# Mutating a minibinder against a MepB family protein

The starting design is a 64-residue minibinder that lays three strands against a MepB family protein from a Chlamydiia bacterium, with further contacts from its loops and one helix. All structures and binding effects here come from prediction rather than measurement.

Target: MQSDDIHLDFVRARQLAYETSGLHLNNIRREVESAEYGACEFRLGGKLCKFRVGKVTPKKMGFFITIWKRDGVGPIMPYDLTDPVDLFVFSACTSQHFGQFVFPKAVLHEKGILSREGIGGKRALRVYPPWVLAPNRQAKKTQGWQVQYFFEIPTTIPVESARIRQLFFSKE

Starting design: MELTKAIKKAILMGLDEDYPPAKTLYKKYPDSDFYSDKGTVYIFDEDNNLIVQKKVSDDDEDDQ

A model of the two together, with the target as the first chain:
């Protein structure tokens, strides 16, 4: 059974990347649903951020992530462009690599992942960090736009703080 | 094997490819991704569209 603790990927990223880059997070809250995907939210200045951890799945490259909302006991729904969420942070970690995507909501809407006024959207996505060998043309295309929003958390050298600040504080 | 029973057992075994109910799921949904939470199974196609959402009962059906 999942504990009440925040996922270790978030804790490690906070210590190794966020704090060292001058990001001051507050209102960190674990979400009730999707705990297996490390679901939590936090504020960074005036921005509301949603956090998920990607999972490796059998027979496929990249990381699978559920990303939906639910109103009480109602049906699962895509997040919507009009929701008060500004950034989506997706963590990917293996024994050899650690890094995160920081997607503005407008980008996820442009790519069909967020709905707009209830139209369109998805309840899950697959992300391809730069170390993943994309297996086909569509996956390579997807990886190509996704890595523009990615930063690495190396174990032996400092993170690229300017890159991290750019991703979290960039204009939509 | 009934889809509901196969799904429930496959979840318990962590979708192990060598476990027969998991093999049945991968054969029926070959390019899909699976997720389970609180007795509900979700299946997503290769374009990440939700194609199955099914609550698996704890009761009566397990003993059939």
């Amino acid at each position: 059974m999942q504990s009440d603790d925040i996922h270790l990927d978030f804790v490690r990223a906070r210590q190794l990347a966020y704090e060292t880059s001058g990001l001051h997070l507050n209102n960190i809250r674990r979400e009730v649903e999707s705990a297996e995907y490390g679901a939590c939210e936090f504020r960074l200045g005036g921005k509301l951020c949603k956090f998920r951890v990607g999972k490796v799945t059998p027979k496929k490259m990249g990381f699978f992530i559920t990303i939906w909302k639910r109103d009480g006991v109602g049906p699962i729904m895509p997040y919507d462009l009009t929701d008060p969420v500004d950034l989506f942070v997706f963590s990917a970690c293996t024994s050899q690599h650690f890094g995160q995507f920081v997607f503005p909501k407008a980008v996820l809407h442009e790519k069909g992942i967020l709905s707009r006024e209830g139209i369109g959207g998805k309840r899950a996505l697959r992300v391809y960090p730069p170390w993943v060998l994309a297996p086909n043309r569509q996956a390579k295309k997807t990886q190509g736009w996704q890595v523009q929003y990615f930063f690495e958390i190396p174990t032996t050298i400092p993170v690229e703080s300017a890159r991290i600040r750019q991703l979290f504080f960039s204009k939509e | 094997m009934e889809l509901t029973k196969a799904i429930k057992k496959a979840i318990l075994m962590g979708l192990d490819e060598d476990y027969p109910p998991a093999k049945t799921l991968y054969k029926k949904y070959p390019d899909s991704d699976f997720y389970s939470d609180k007795g509900t199974v979700y299946i997503f196609d290769e374009d990440n569209n939700l194609i199955v959402q099914k609550k698996v009962s704890d009761d009566d059906e397990d003993d059939q």

Binder Y35, Y42 and F44 gather around target W68, while binder D33 forms salt bridges with target K60 and R126. Each design is compared with the best so far, the working design. Mutations always refer to the binder.

## Y35F and Q53N

Problem: True or false: this variant and the starting design bind about equally?

Solution: False; it is predicted to bind worse. In the first strand, Y35 rests against target E36, Y37, T66 and W68, while third-strand Q53 grazes target I76. Removing a hydroxyl and shortening an amide leaves no reliable pose, and neither can be singled out.

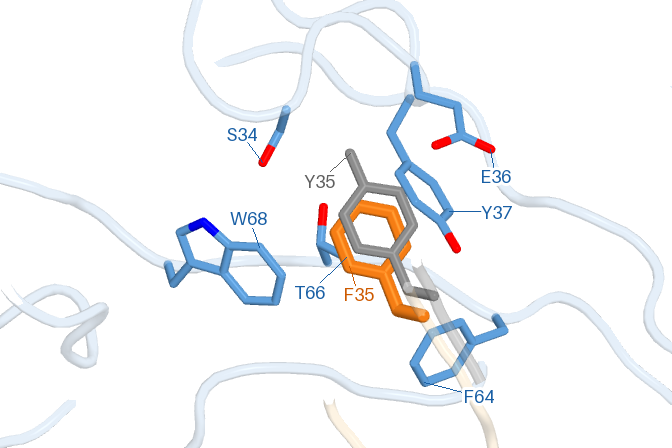
Y35F near target Y37, T66 and W68, with the old side chain gray, the new orange and target residues blue. Here and below, any dashes link polar atoms that lie close in one sampled model; the text counts only contacts that most of the models share.

## E17R

Problem: Is this variant a stronger binder?

Solution: No, it is predicted to be weaker, with no dependable placement. Loop residue E17 lies against target K59, so a positive arginine may be repelled.

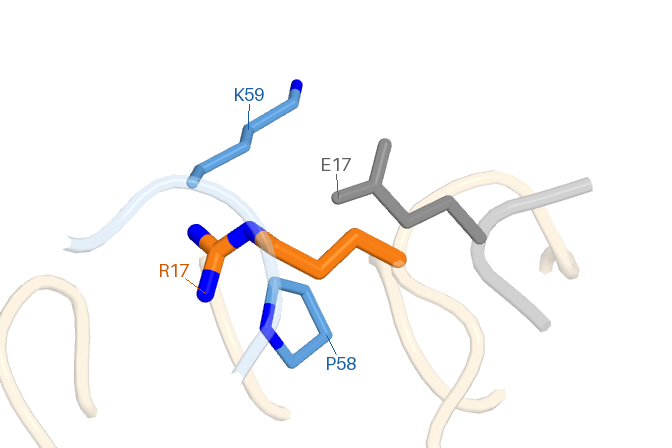
E17R beside target P58 and K59.

## Y26R, D47N and L50M

Problem: Are these mutations neutral for binding?

Solution: No, they are predicted to be detrimental. Y26, in the second helix, touches target P58; loop residue D47 makes a backbone hydrogen bond with target K122; and third-strand L50 meets target I76 and R123. The variant's pose is uncertain, as is the culprit.

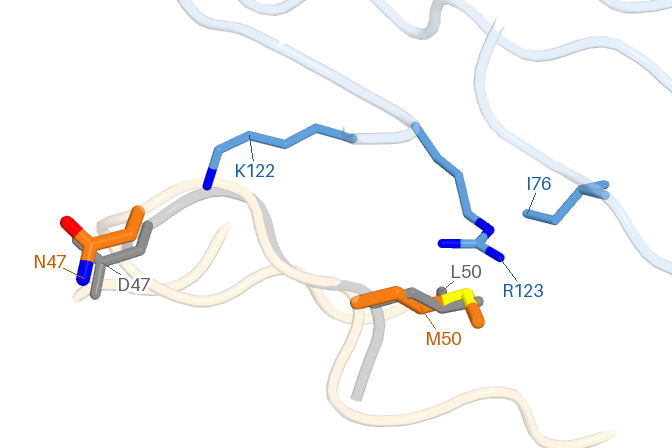
D47N and L50M near target I76, K122 and R123.

## D37Y

Problem: Does this variant bind more tightly or more loosely?

Solution: Far more loosely, by prediction. First-strand D37 sits near the like charge of target E33, yet removing that charge leaves no convincing pose. Tyrosine may be too bulky here.

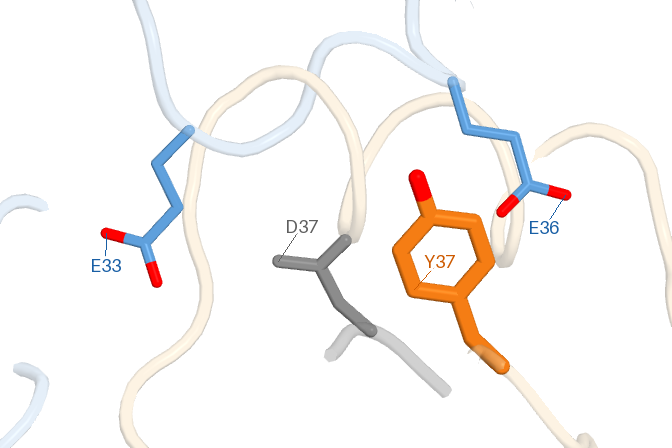
D37Y laid onto the earlier pose, near target E33 and E36.

## Y35A

Problem: Does this mutation leave the target more firmly bound?

Solution: Yes, in the prediction, and it enters the working design. Alanine only brushes target Y37, F64, T66 and W68, but its neighbors gain. Binder D37 now meets target W68 and pairs with R70, and binder K38 pairs with target E33. Removing the ring probably lets the strand settle.

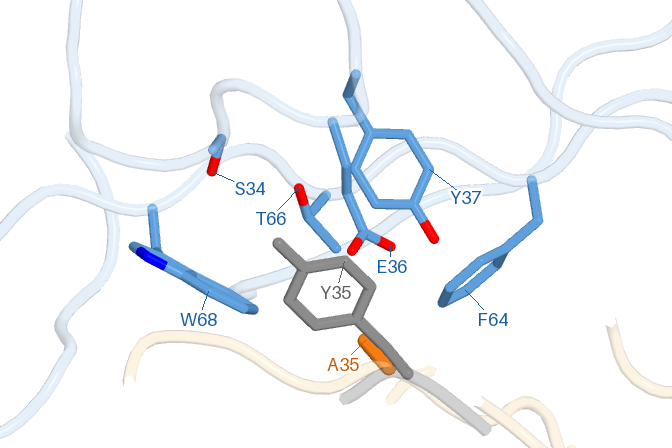
Y35A among target Y37, F64, T66 and W68.

## D33M and F34E

Problem: True or false: this variant and the working design bind about equally?

Solution: False; predicted binding is far worse, without a trustworthy pose. Methionine cannot keep D33's salt bridges to target K60 and R126. Its strand neighbor F34 hardly touches target Y37 and F64, but may support the binder's fold. Either loss could matter.

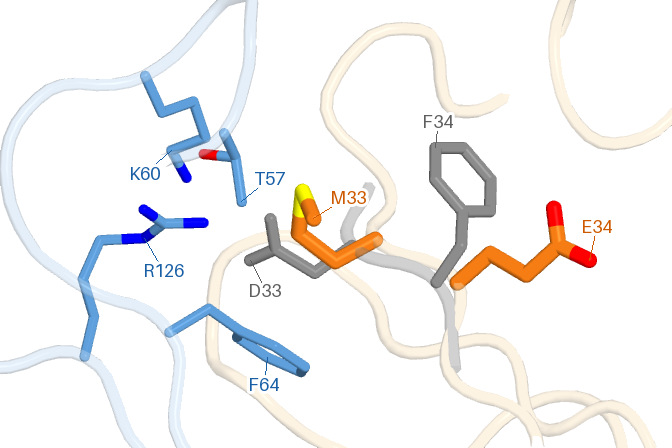
D33M and F34E near target K60, F64 and R126.

## L50I

Problem: Is this variant a stronger binder?

Solution: No, it is expected to bind about as well and is set aside. Both hydrophobic isomers rest on target R123. Elsewhere, binder E17 replaces L15 against target P58, and binder Y42 loses its hydrogen bond to target R70.

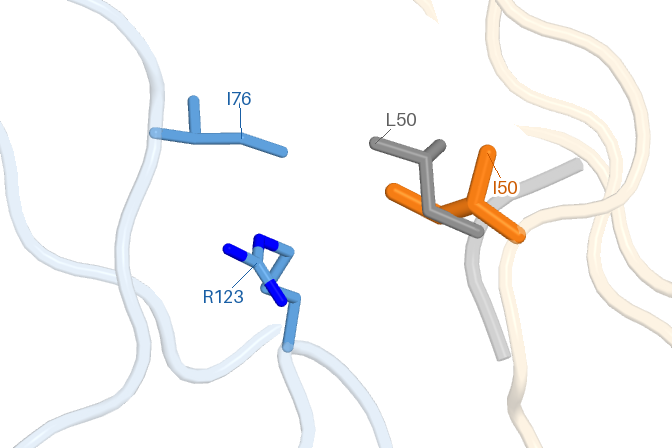
L50I beside target I76 and R123.

## E17P and N48F

Problem: Is this pair neutral for binding?

Solution: No, it is predicted to be beneficial, and both are kept. Third-strand N48 touches only target A124, whereas phenylalanine spans F64, A124, L125 and R126, a surface suited to a broad ring. Proline exchanges E17's salt bridge with target K59 for contact with P58. Binder D37 trades its salt bridge with target R70 for a hydrogen bond to the backbone of S34. The two mutations share the credit.

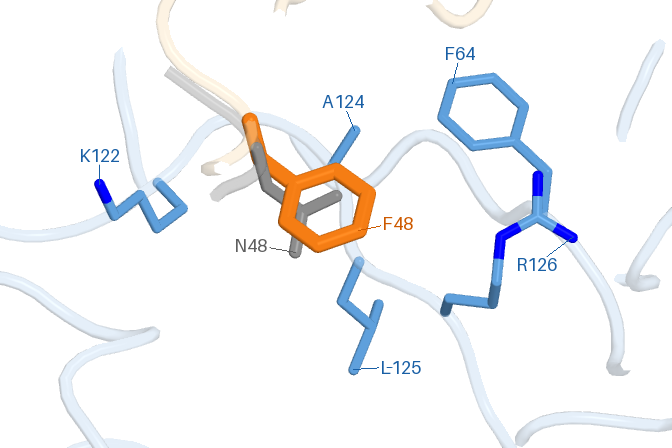
N48F against target F64, A124, L125 and R126.

## K38R and F48Y

Problem: Does this variant bind more tightly or more loosely?

Solution: Neither; predicted binding is similar, so the working design stands. In its loop, arginine keeps lysine's salt bridge to target E33 and lies against that residue too. Tyrosine retains the ring's contacts and adds a hydrogen bond to target R126, without evident net benefit.

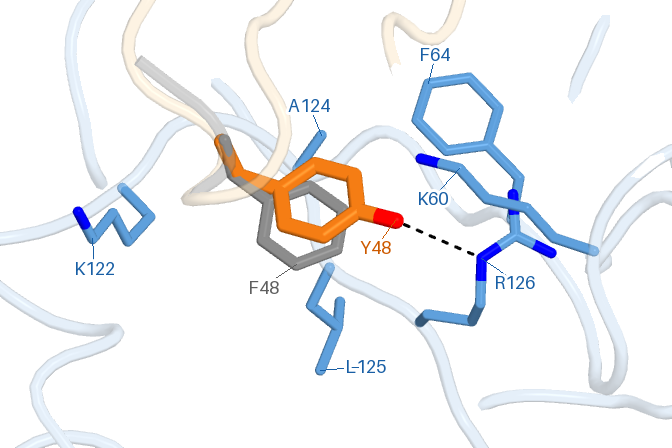
F48Y near target F64, A124, L125 and R126.

## F34L, K38R and L50I

Problem: Do these mutations leave the target more firmly bound?

Solution: No, far less firmly in the model. Leucine still skims target Y37 and F64, arginine keeps the salt bridge to target E33 but leaves V32, and isoleucine adds target R123. These small shifts explain little. Since K38R and L50I were tolerated earlier, suspicion falls on F34L, without proof.

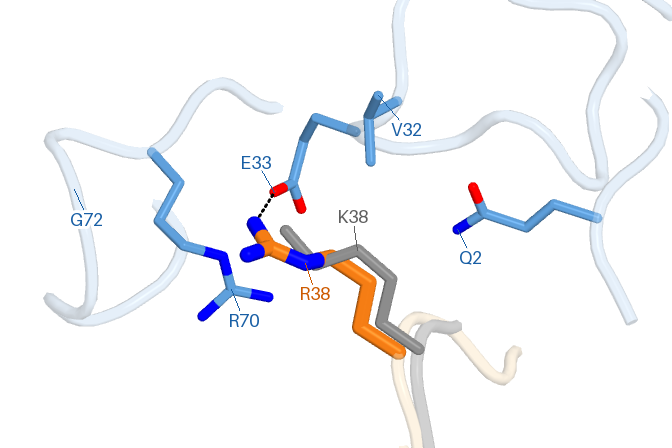
K38R near target V32, E33 and R70.

## G14W

Problem: True or false: this variant and the working design bind about equally?

Solution: False; it is predicted to bind far worse. Glycine grazes target P58, and tryptophan merely grazes target Y37 instead. The loop may need glycine's small size or backbone freedom.

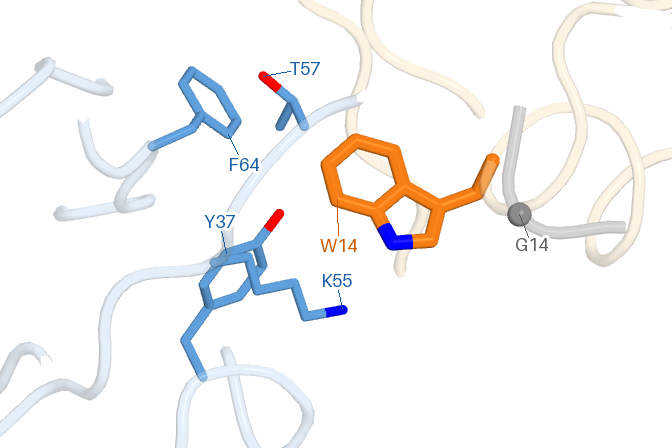
G14W near target Y37, T57 and F64, with the old binder laid onto the new pose.

## L15V, D33V and F34K

Problem: Is this variant a stronger binder?

Solution: No, it is predicted to be far weaker, with no credible pose. Loop residue L15, on target P58, shrinks, and the acid pairing with target K60 and R126 disappears. F34 loses its ring too, so the causes remain entangled.

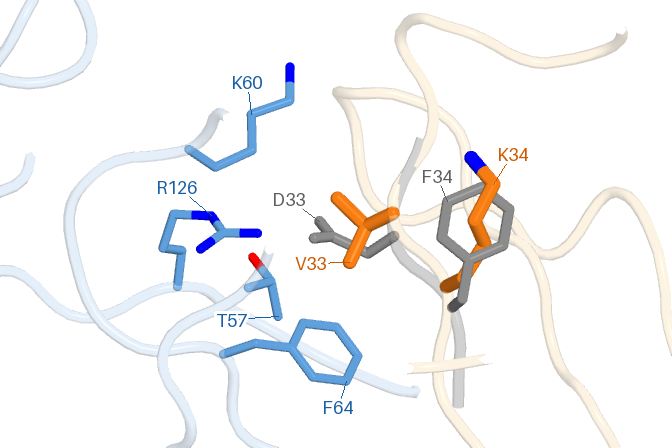
D33V and F34K near target K60, F64 and R126.

## P17I and F48R

Problem: Is this pair neutral for binding?

Solution: No, the predicted harm is large. Isoleucine contacts target K59 instead of P58. Arginine keeps only target A124 from the ring's patch and may be repelled by target R126, though either mutation could be responsible.

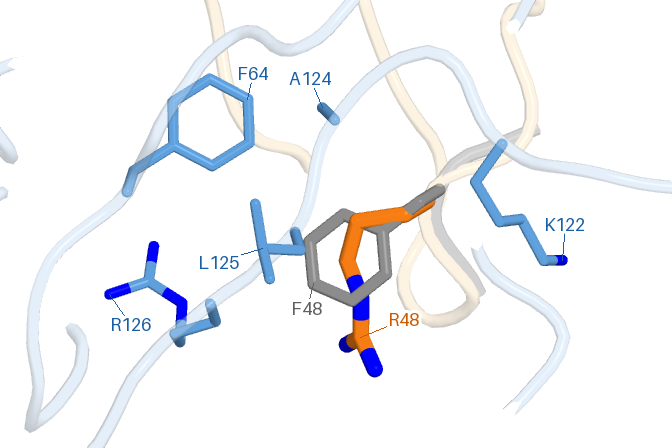
F48R near target F64, A124 and R126.

## K8L, L15M and K38R

Problem: Does this variant bind more tightly or more loosely?

Solution: More tightly, by prediction, and all three are carried forward. Position 8, in the first helix, has no lasting target contact either way, and methionine touches target P58 more lightly than leucine. Arginine lies along target V32 and E33, keeping the salt bridge, while binder S36 gains a hydrogen bond to target E36. These contacts do not reveal which mutation helps.

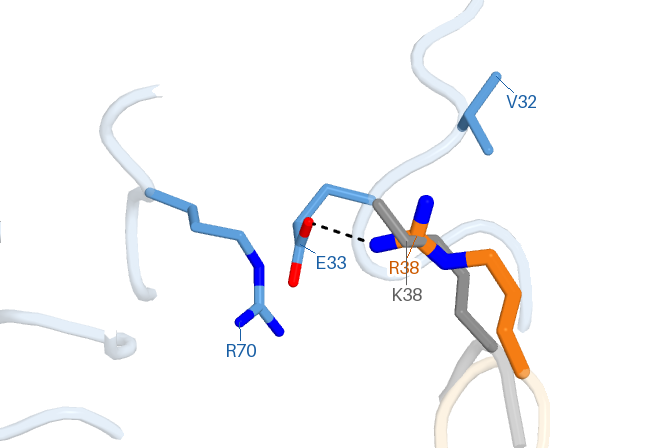
K38R beside target V32, E33 and R70.

## M13L

Problem: Does this mutation leave the target more firmly bound?

Solution: No, about as firmly in the model, and it is not kept. Neither side chain at this first-helix position contacts the target consistently.

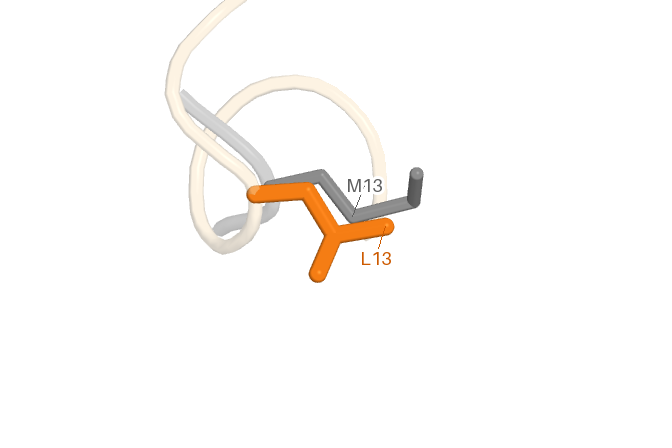
M13L, with no target residue close enough to draw.

## A6Q

Problem: True or false: this variant and the working design bind about equally?

Solution: True, as predicted binding goes, so A6 stays. Both residues suit a helix, and neither holds a contact with the target.

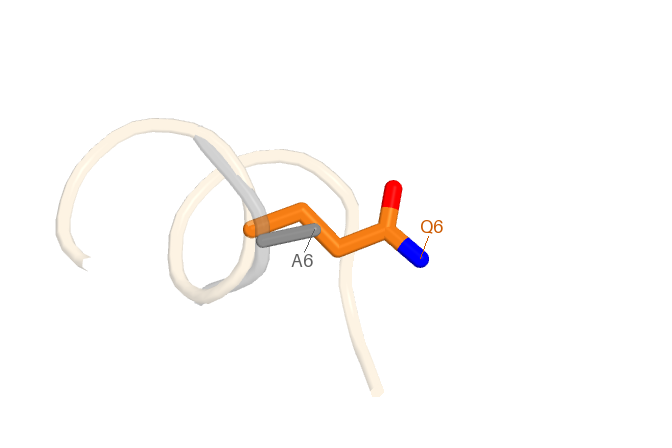
A6Q, with no target residue near enough to show.

## S36L, D37E and Y42L

Problem: Is this variant a stronger binder?

Solution: No, it is predicted to be far weaker. Three hydrogen bonds vanish: binder S36 to target E36, binder D37 to the backbone of target S34, and second-strand Y42 to target R70. Binder positions 42 and 44 also lose target W68. The losses plausibly add up.

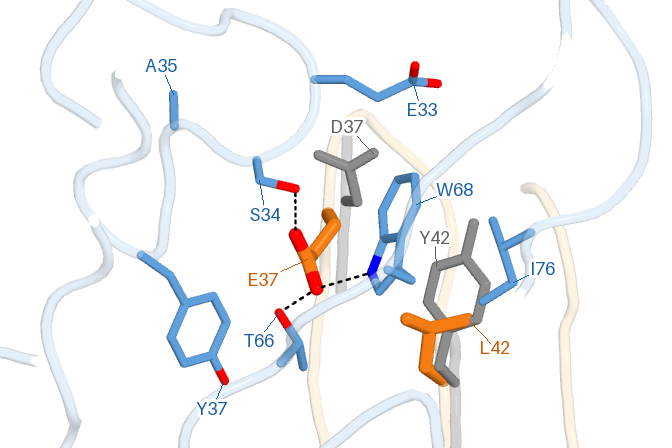
D37E and Y42L near target S34, W68 and I76.

## F44G and F48Y

Problem: Is this pair neutral for binding?

Solution: No, predicted binding suffers greatly and the pose becomes unreliable. Second-strand F44 covers target F64, W68, R123 and A124, which glycine cannot do. F48Y was tolerated alongside K38R, making F44G the likelier cause.

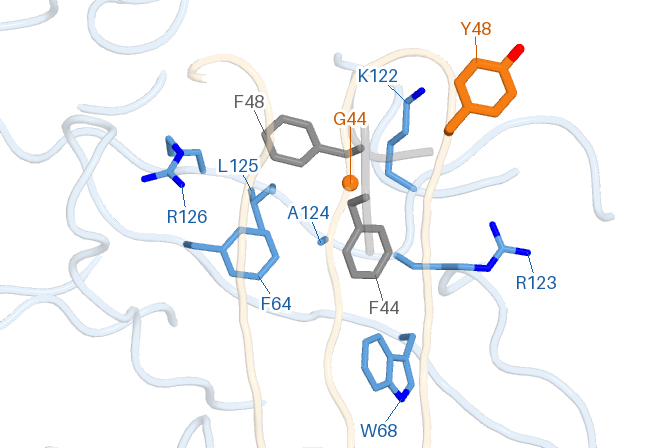
F44G and F48Y laid onto the earlier pose, near target F64, W68 and A124.

## What this target wants

The best design carries K8L, L15M, E17P, Y35A, K38R and N48F, and is predicted to bind far better than the start.

Final design: MELTKAILKAILMGMDPDYPPAKTLYKKYPDSDFASDRGTVYIFDEDFNLIVQKKVSDDDEDDQ

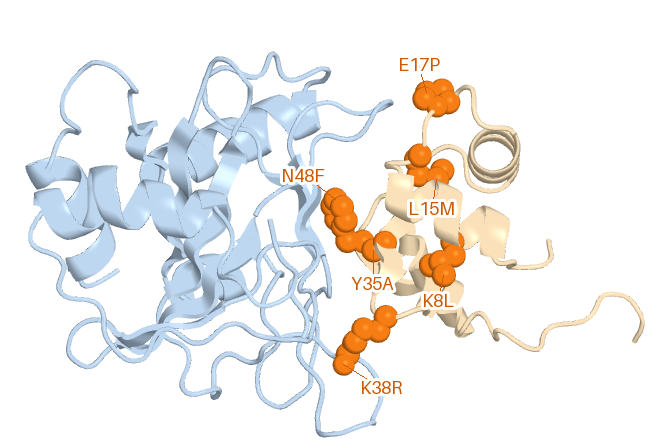
The final complex, with the target pale blue, the binder pale orange and mutated side chains as orange spheres.

The predictions favor aromatic rings at binder positions 42, 44 and 48, covering the target surface around W68, F64 and A124, with leucine or isoleucine at 50 and a small alanine at 35. Around that center, they favor binder D33 facing target K60 and R126, a positive residue at 38 facing target E33, short hydrogen-bonding side chains at 36 and 37, and proline at 17 against target P58.

They disfavor bulky rings at binder positions 14 and 37, and arginine at 17. Replacing D33 or F34, putting arginine at 48, or removing the rings at 42 or 44 also looks risky, although those mutations appear only in combinations.